Designing a minibinder against an archaeal DUF211 protein

The binder covers a surface made of strands, their adjoining loops and the edges of two helices on the target, a DUF211 domain-containing protein from Archaea. This surface mixes nonpolar side chains with exposed backbone and charges of both signs. All structures and binding effects described here are computed, and none is measured in an experiment.

Target sequence: MGNIKKLVLDVLKPHTPVIIEMAEMLSDIKRVSGVSIFLTEVDQDTEKVKVVIEGNNLKYDKVLEVIRKCGGAVHSVDAVFAGETIVHEVETPQDK

Starting binder sequence: SSERDYRERVYRILLRAARGSPRLRSEVSRRVLYGARSSDREIRGTFLSFILQLAAESRRIARALVRANRRDGRLPPRVLEFVEDQAAQ

Predicted starting complex, target first:
């Protein structure tokens, strides 16, 4: 069975509720160990945010439910990390 | 909060109605678009949230929202883009 450890989501929401409240609600989900939310675009009536969720055996449907309750909608799933360990993108020699 | 619970109940009513018939779907679409033009920032945001959520839930509802917006709507560009993307799924 796959074990989702990390999700990176693109979310569109109105300006309220603020991202602080969204982060608090997402962090309260069982099996979530951390949440980071980054504001990527701000328009007159909406915000686009990058939502990063880490944990163990994350349930995407539960994450969606909480985002919906915060007034937002997931536009895309930008990254999914699964398995026993998170496989990170490695630096290439050119990055140095 | 009691306000978040109230919004959830309203959303569920709107979704059920929009799934019930083409006529109710059209009525819900017009009503949420009207709310999304409110001069009150909080009311406007609430209805924009309903629009985003309804469009994400059903391609059929997203298409109804696009049609209603062409007639009487003034959705913010980013919201319209989102709804159109859902309608095209």
């Amino acid at each position: 069975m796959g074990n989702i450890k990390k999700l990176v989501l693109d979310v569109l929401k109105p300006h309220t509720p603020v991202i602080i409240e969204m982060a608090e609600m997402l962090s309260d989900i069982k099996r979530v160990s951390g949440v980071s939310i980054f504001l990527t675009e701000v328009d007159q009536d909406t915000e686009k945010v990058k939502v990063v969720i880490e944990g163990n055996n994350l349930k995407y449907d539960k994450v969606l439910e909480v985002i919906r309750k915060c007034g937002g909608a997931v536009h895309s799933v930008d990254a999914v990390f699964a398995g026993e360990t998170i496989v990170h993108e490695v630096e290439t020699p050119q990055d140095k | 909060s009691s306000e978040r619970d109230y919004r959830e109940r309203v959303y569920r009513i709107l979704l059920r109605a929009a799934r019930g018939s083409p006529r109710l779907r059209s009525e819900v679409s017009r009503r949420v678009l009207y709310g999304a033009r409110s001069s009150d920032r909080e009311i406007r945001g609430t209805f924009l949230s309903f629009i985003l959520q309804l469009a994400a839930e059903s391609r059929r509802i997203a298409r109804a929202l696009v049609r209603a917006n062409r007639r009487d709507g003034r959705l913010p560009p980013r919201v319209l883009e989102f709804v159109e993307d859902q309608a095209a799924q």

At the outset, binder helix 1 lies against the target's helical residues E21, M25, R68 and K69. Helix 3 crosses target L12, P14, D45, R68 and G71, while helix 5 runs over the strands near L12, E41, K48 and H75. Mutations are always in the binder, and each mutant is built from and compared with the current lead, the best design up to that point.

The first mutant combines G45Y and R78Y, and predicted affinity rises. In helix 3, G45 only grazes target P14, whereas Y45 rests against P14, H15, T16 and D45. In helix 5, R78 forms salt bridges with target E41 and D43 but sits near the like-charged K48. Y78 lies across target L12, E41, V42, D43 and K48 and hydrogen-bonds to E41, and binder E81 now pairs with K48. Added surface and relief of repulsion are both plausible causes, but their shares cannot be separated. This mutant becomes the current lead.

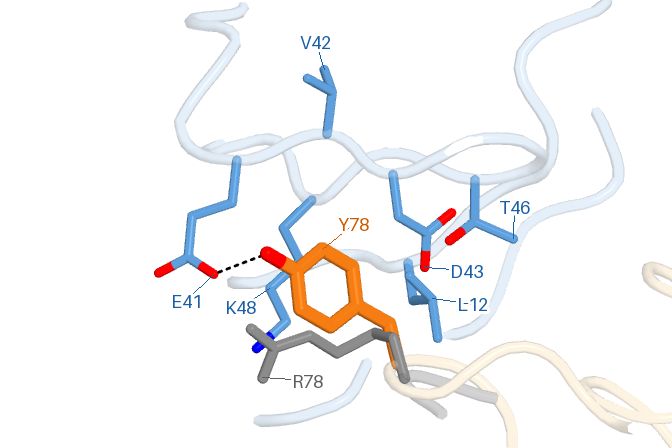
R78Y beside target L12, E41, D43 and K48, with the old side chain in gray, the new one in orange and target residues in blue. Throughout, dashed lines are the polar contacts of just the one model drawn; the description keeps to bonds found in a majority of the models.

Q53N, in helix 3, is favored by the calculation. The glutamine hydrogen-bonds to the backbone of target R68. Asparagine, one carbon shorter, still touches R68 but bonds to the backbone of G72, so its reach may suit this loop better. N53 is carried forward.

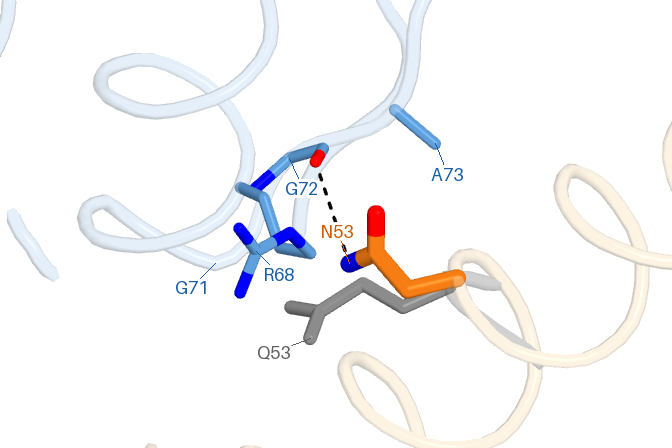
Q53N near target R68, G71 and G72.

With Y78T, predicted binding is essentially unchanged. Threonine keeps the contact with target L12 and hydrogen-bonds to D43, giving up the ring's broader packing and its bond to E41. The salt bridge from binder E81 to target K48 also goes. A small polar residue apparently serves about as well as an aromatic one here. The current lead keeps Y78.

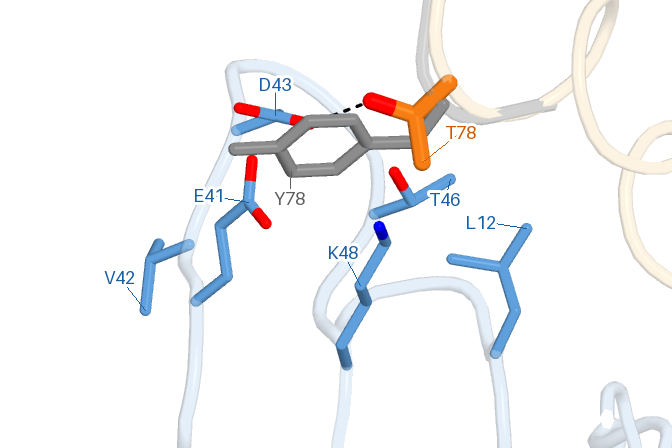
Y78T among target L12, E41, D43 and K48.

Y45R is disfavored by the calculation. Arginine still touches target P14, H15 and D45, and adds a salt bridge to D45 and a hydrogen bond to the Q44 backbone. However, contact with T16 is lost, as is the bond from binder N53 to target G72. The new polar links seem a poor exchange for a flat ring against this loop, and Y45 stays.

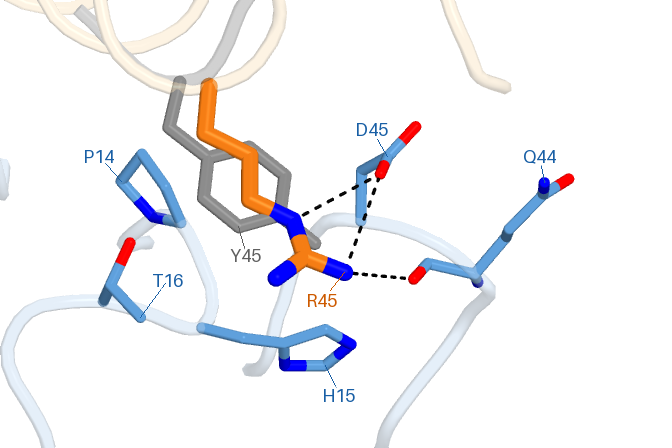
Y45R beside target P14, H15, T16, Q44 and D45.

N53D is predicted to be severely damaging. The mutant has no reliable binding pose, so its contacts cannot be read. Aspartate resembles asparagine in size but is charged and lacks the amide hydrogen-bond donor. If N53 donates to the carbonyl of target G72, aspartate would face that oxygen with a negative charge, which could outweigh any attraction to R68. N53 is retained.

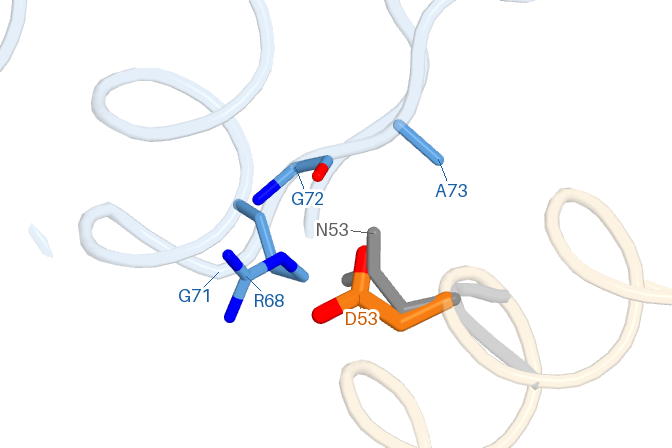
N53D, laid onto the earlier design's pose, near target R68, G71 and G72.

When F82L and D85R are made together in helix 5, predicted affinity falls sharply. F82 spans target L12, A73, V74 and H75, while leucine reaches only L12 and H75. R85 preserves the hydrogen bond that D85 makes to H75 and also leans on that residue, but binder N53 loses its bond to target G72. Poorer coverage of the strands is a reasonable suspect, although either mutation could be responsible. Neither is kept.

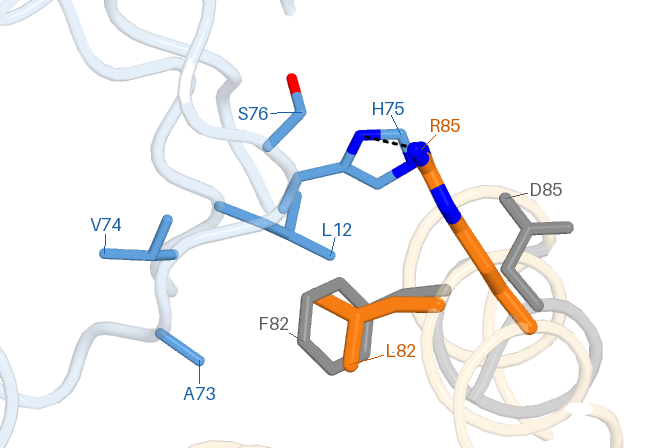
F82L and D85R against target L12, A73, V74 and H75.

For L52Y, in helix 3, predicted binding is greatly reduced. The leucine makes a nonpolar contact with target L12, and with tyrosine the calculation finds no dependable arrangement of the complex. A longer, rigid side chain with a hydroxyl may simply not fit here. The current lead keeps L52.

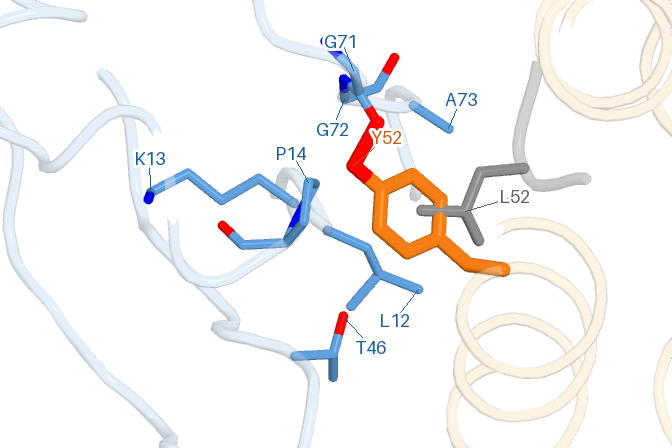
L52Y near target L12, P14, G71 and A73.

E8P, in helix 1, is predicted to be harmful. The glutamate's salt bridge with target R68 disappears, and proline makes no lasting contact in its place. Binder R4 also loses hold of target E21 and M25. Proline lacks the backbone NH that a helix needs, so distortion may add to the cost of the missing charge. E8 stays.

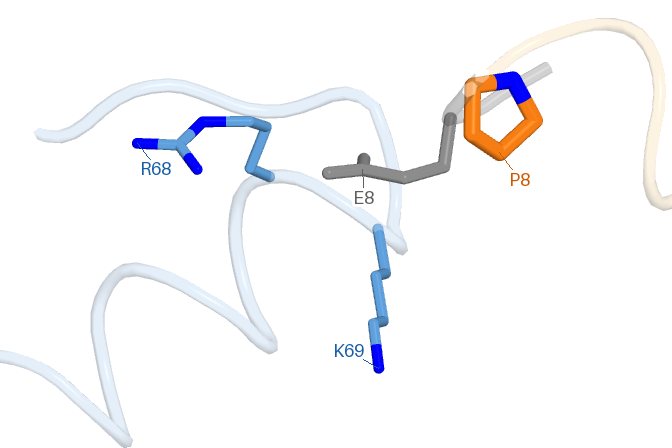
E8P opposite target R68 and K69.

R4W, a turn earlier in that helix, is predicted to be harmless but brings no gain. Arginine pairs with target E21 and touches M25 and K69, whereas tryptophan touches only K69. That salt bridge therefore seems dispensable, perhaps because it is exposed to water or because the large ring compensates. R4 remains in the current lead.

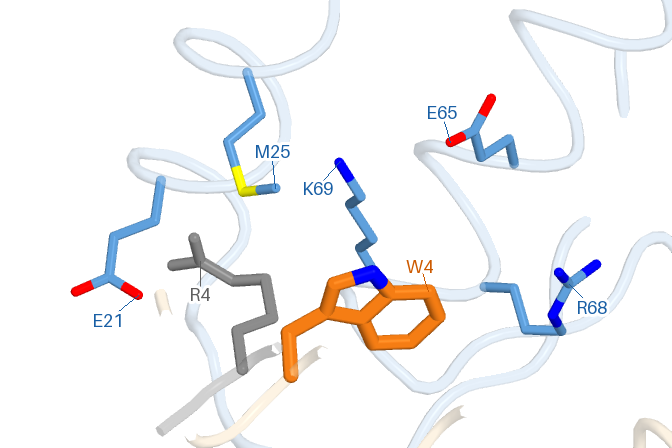
R4W near target E21, M25 and K69.

Reversing a charge in helix 3 with R44D makes predicted affinity fall steeply. R44 lies against target D45 and forms a salt bridge with it, while aspartate has no stable partner and is probably repelled. Binder P76 gains contact with D45, but binder R4 lets go of target E21 and M25, and binder E8 of R68. These distant losses suggest that the whole binder shifts. The mutation is discarded.

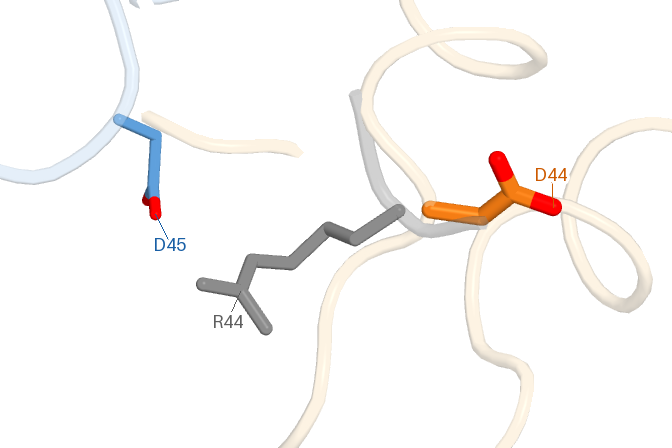
R44D facing target D45.

S49Y, also in helix 3, is strongly disfavored by the calculation. Serine sits against target G71 and hydrogen-bonds to its backbone. Tyrosine touches G71 and R68 but loses that bond, and binder N53 loses its bond to G72. A new link from binder R7 to the target K69 backbone does not make up the difference. The bulky ring probably keeps the helix from settling close to the glycine loop, and S49 stays.

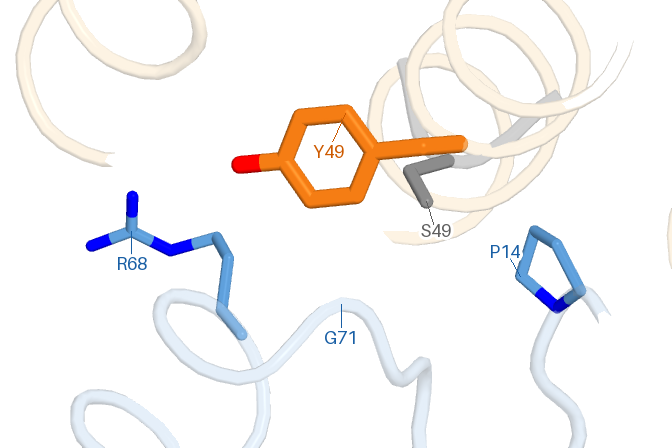
S49Y beside target P14, R68 and G71.

Pairing Y45R with E81R is predicted to be very damaging. R45 again bonds to target Q44 and D45, and the contact with T16 and the link from binder N53 to target G72 are again missing. In helix 5, R81 finds no steady partner where glutamate pairs with target K48. The penalty exceeds that of Y45R alone, which implicates E81R in this combination. Since Y78T loses the same salt bridge harmlessly, placing a positive charge near K48 may be the larger problem. Both mutations are dropped.

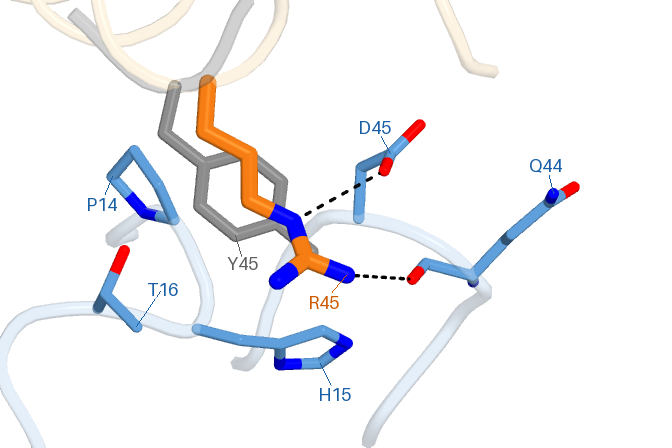
Y45R in the double mutant, near target P14, H15, T16, Q44 and D45.

Predicted binding is reduced by N53L. Leucine maintains contact with target R68 but its side chain cannot hydrogen-bond to G72. Elsewhere, binder Y11 leaves target R68 and binder F82 leaves V74, while binder V79 picks up T46. Together with the glutamine and aspartate results, this suggests that the site prefers a short, neutral amide. N53 stays.

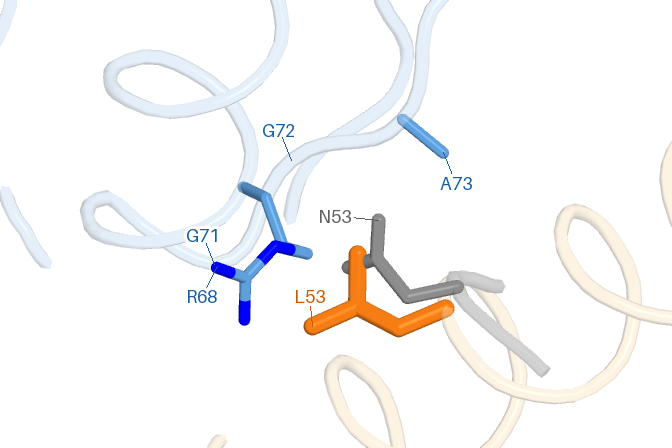
N53L near target R68, G71 and G72.

Q86F, toward the end of helix 5, is predicted to be helpful. Glutamine scarcely reaches target H75, whereas phenylalanine packs against it. Histidine's flat ring is a natural partner for an aromatic side chain, which likely accounts for the gain. F86 joins the current lead.

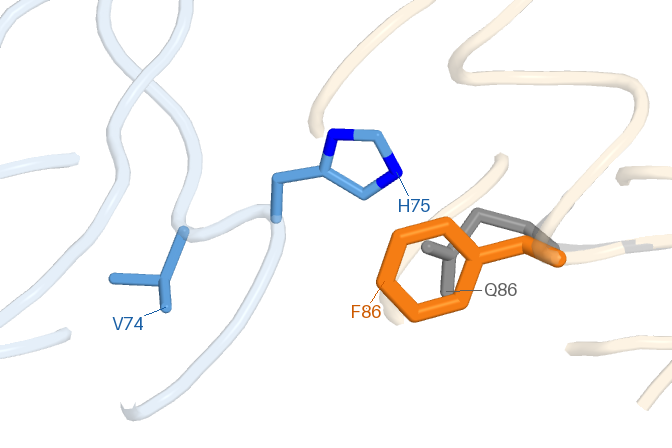
Q86F beside target V74 and H75.

With D85E and F86N together, predicted affinity falls a long way. E85 still hydrogen-bonds to target H75, but N86 has no persistent contact where phenylalanine packs. Binder F82 also loses target V74 and binder E8 loses K69, while binder V79 gains T46. Removing the ring probably matters, yet the longer acid may contribute too. Neither mutation is carried forward.

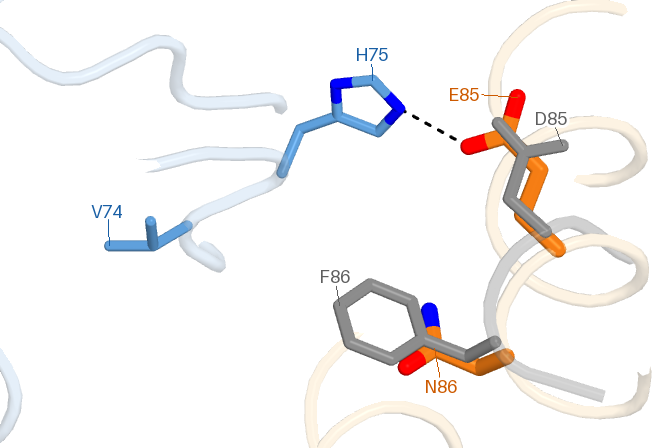
D85E and F86N near target V74 and H75.

D85T is predicted to be harmful. Aspartate hydrogen-bonds to target H75, and threonine barely reaches it, which may explain the loss. The R85 and E85 mutants keep this bond and still do poorly, but each carries a second mutation. D85 is retained.

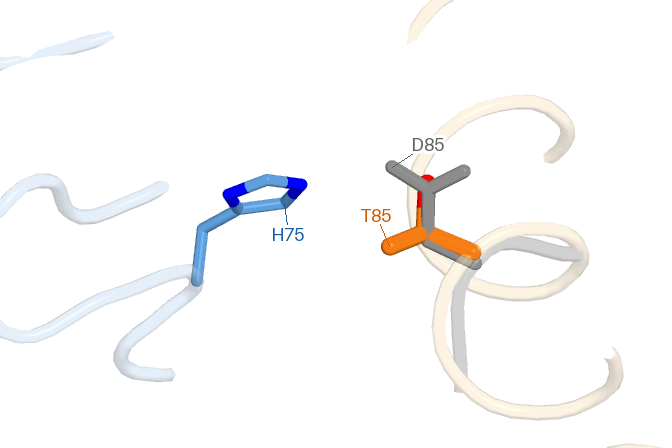
D85T beside target H75.

The best design overall carries G45Y, Q53N, R78Y and Q86F. Its predicted binding is much stronger than that of the starting binder, and its interface is modelled with confidence.

Final binder sequence: SSERDYRERVYRILLRAARGSPRLRSEVSRRVLYGARSSDREIRYTFLSFILNLAAESRRIARALVRANRRDGRLPPYVLEFVEDFAAQ

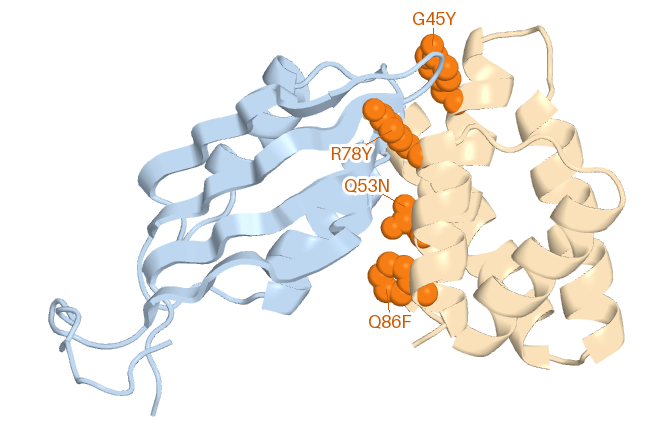
The final complex, with the target in pale blue, the binder in pale orange and side chains that differ from the start as orange spheres.

The predictions favor a close fit along binder helix 3: leucine at 52 against target L12, a small hydrogen-bonding serine at 49 against G71, and asparagine at 53 for the G72 backbone. Tyrosine is preferred to arginine at 45, over target P14 and H15. On helix 5, the favored arrangement surrounds target H75 with aromatic rings at 82 and 86 and aspartate at 85, although position 82 is never tested alone.

The calculations also favor complementary charges, with binder R44 facing target D45, binder E8 facing R68 and binder E81 facing K48. There is more latitude at binder position 78, which accepts tyrosine or threonine, and at 4, which accepts arginine or tryptophan. They argue against bulky rings at 49 and 52, an acidic or nonpolar residue at 53, proline within helix 1, and charge reversal at 44 or, probably, 81.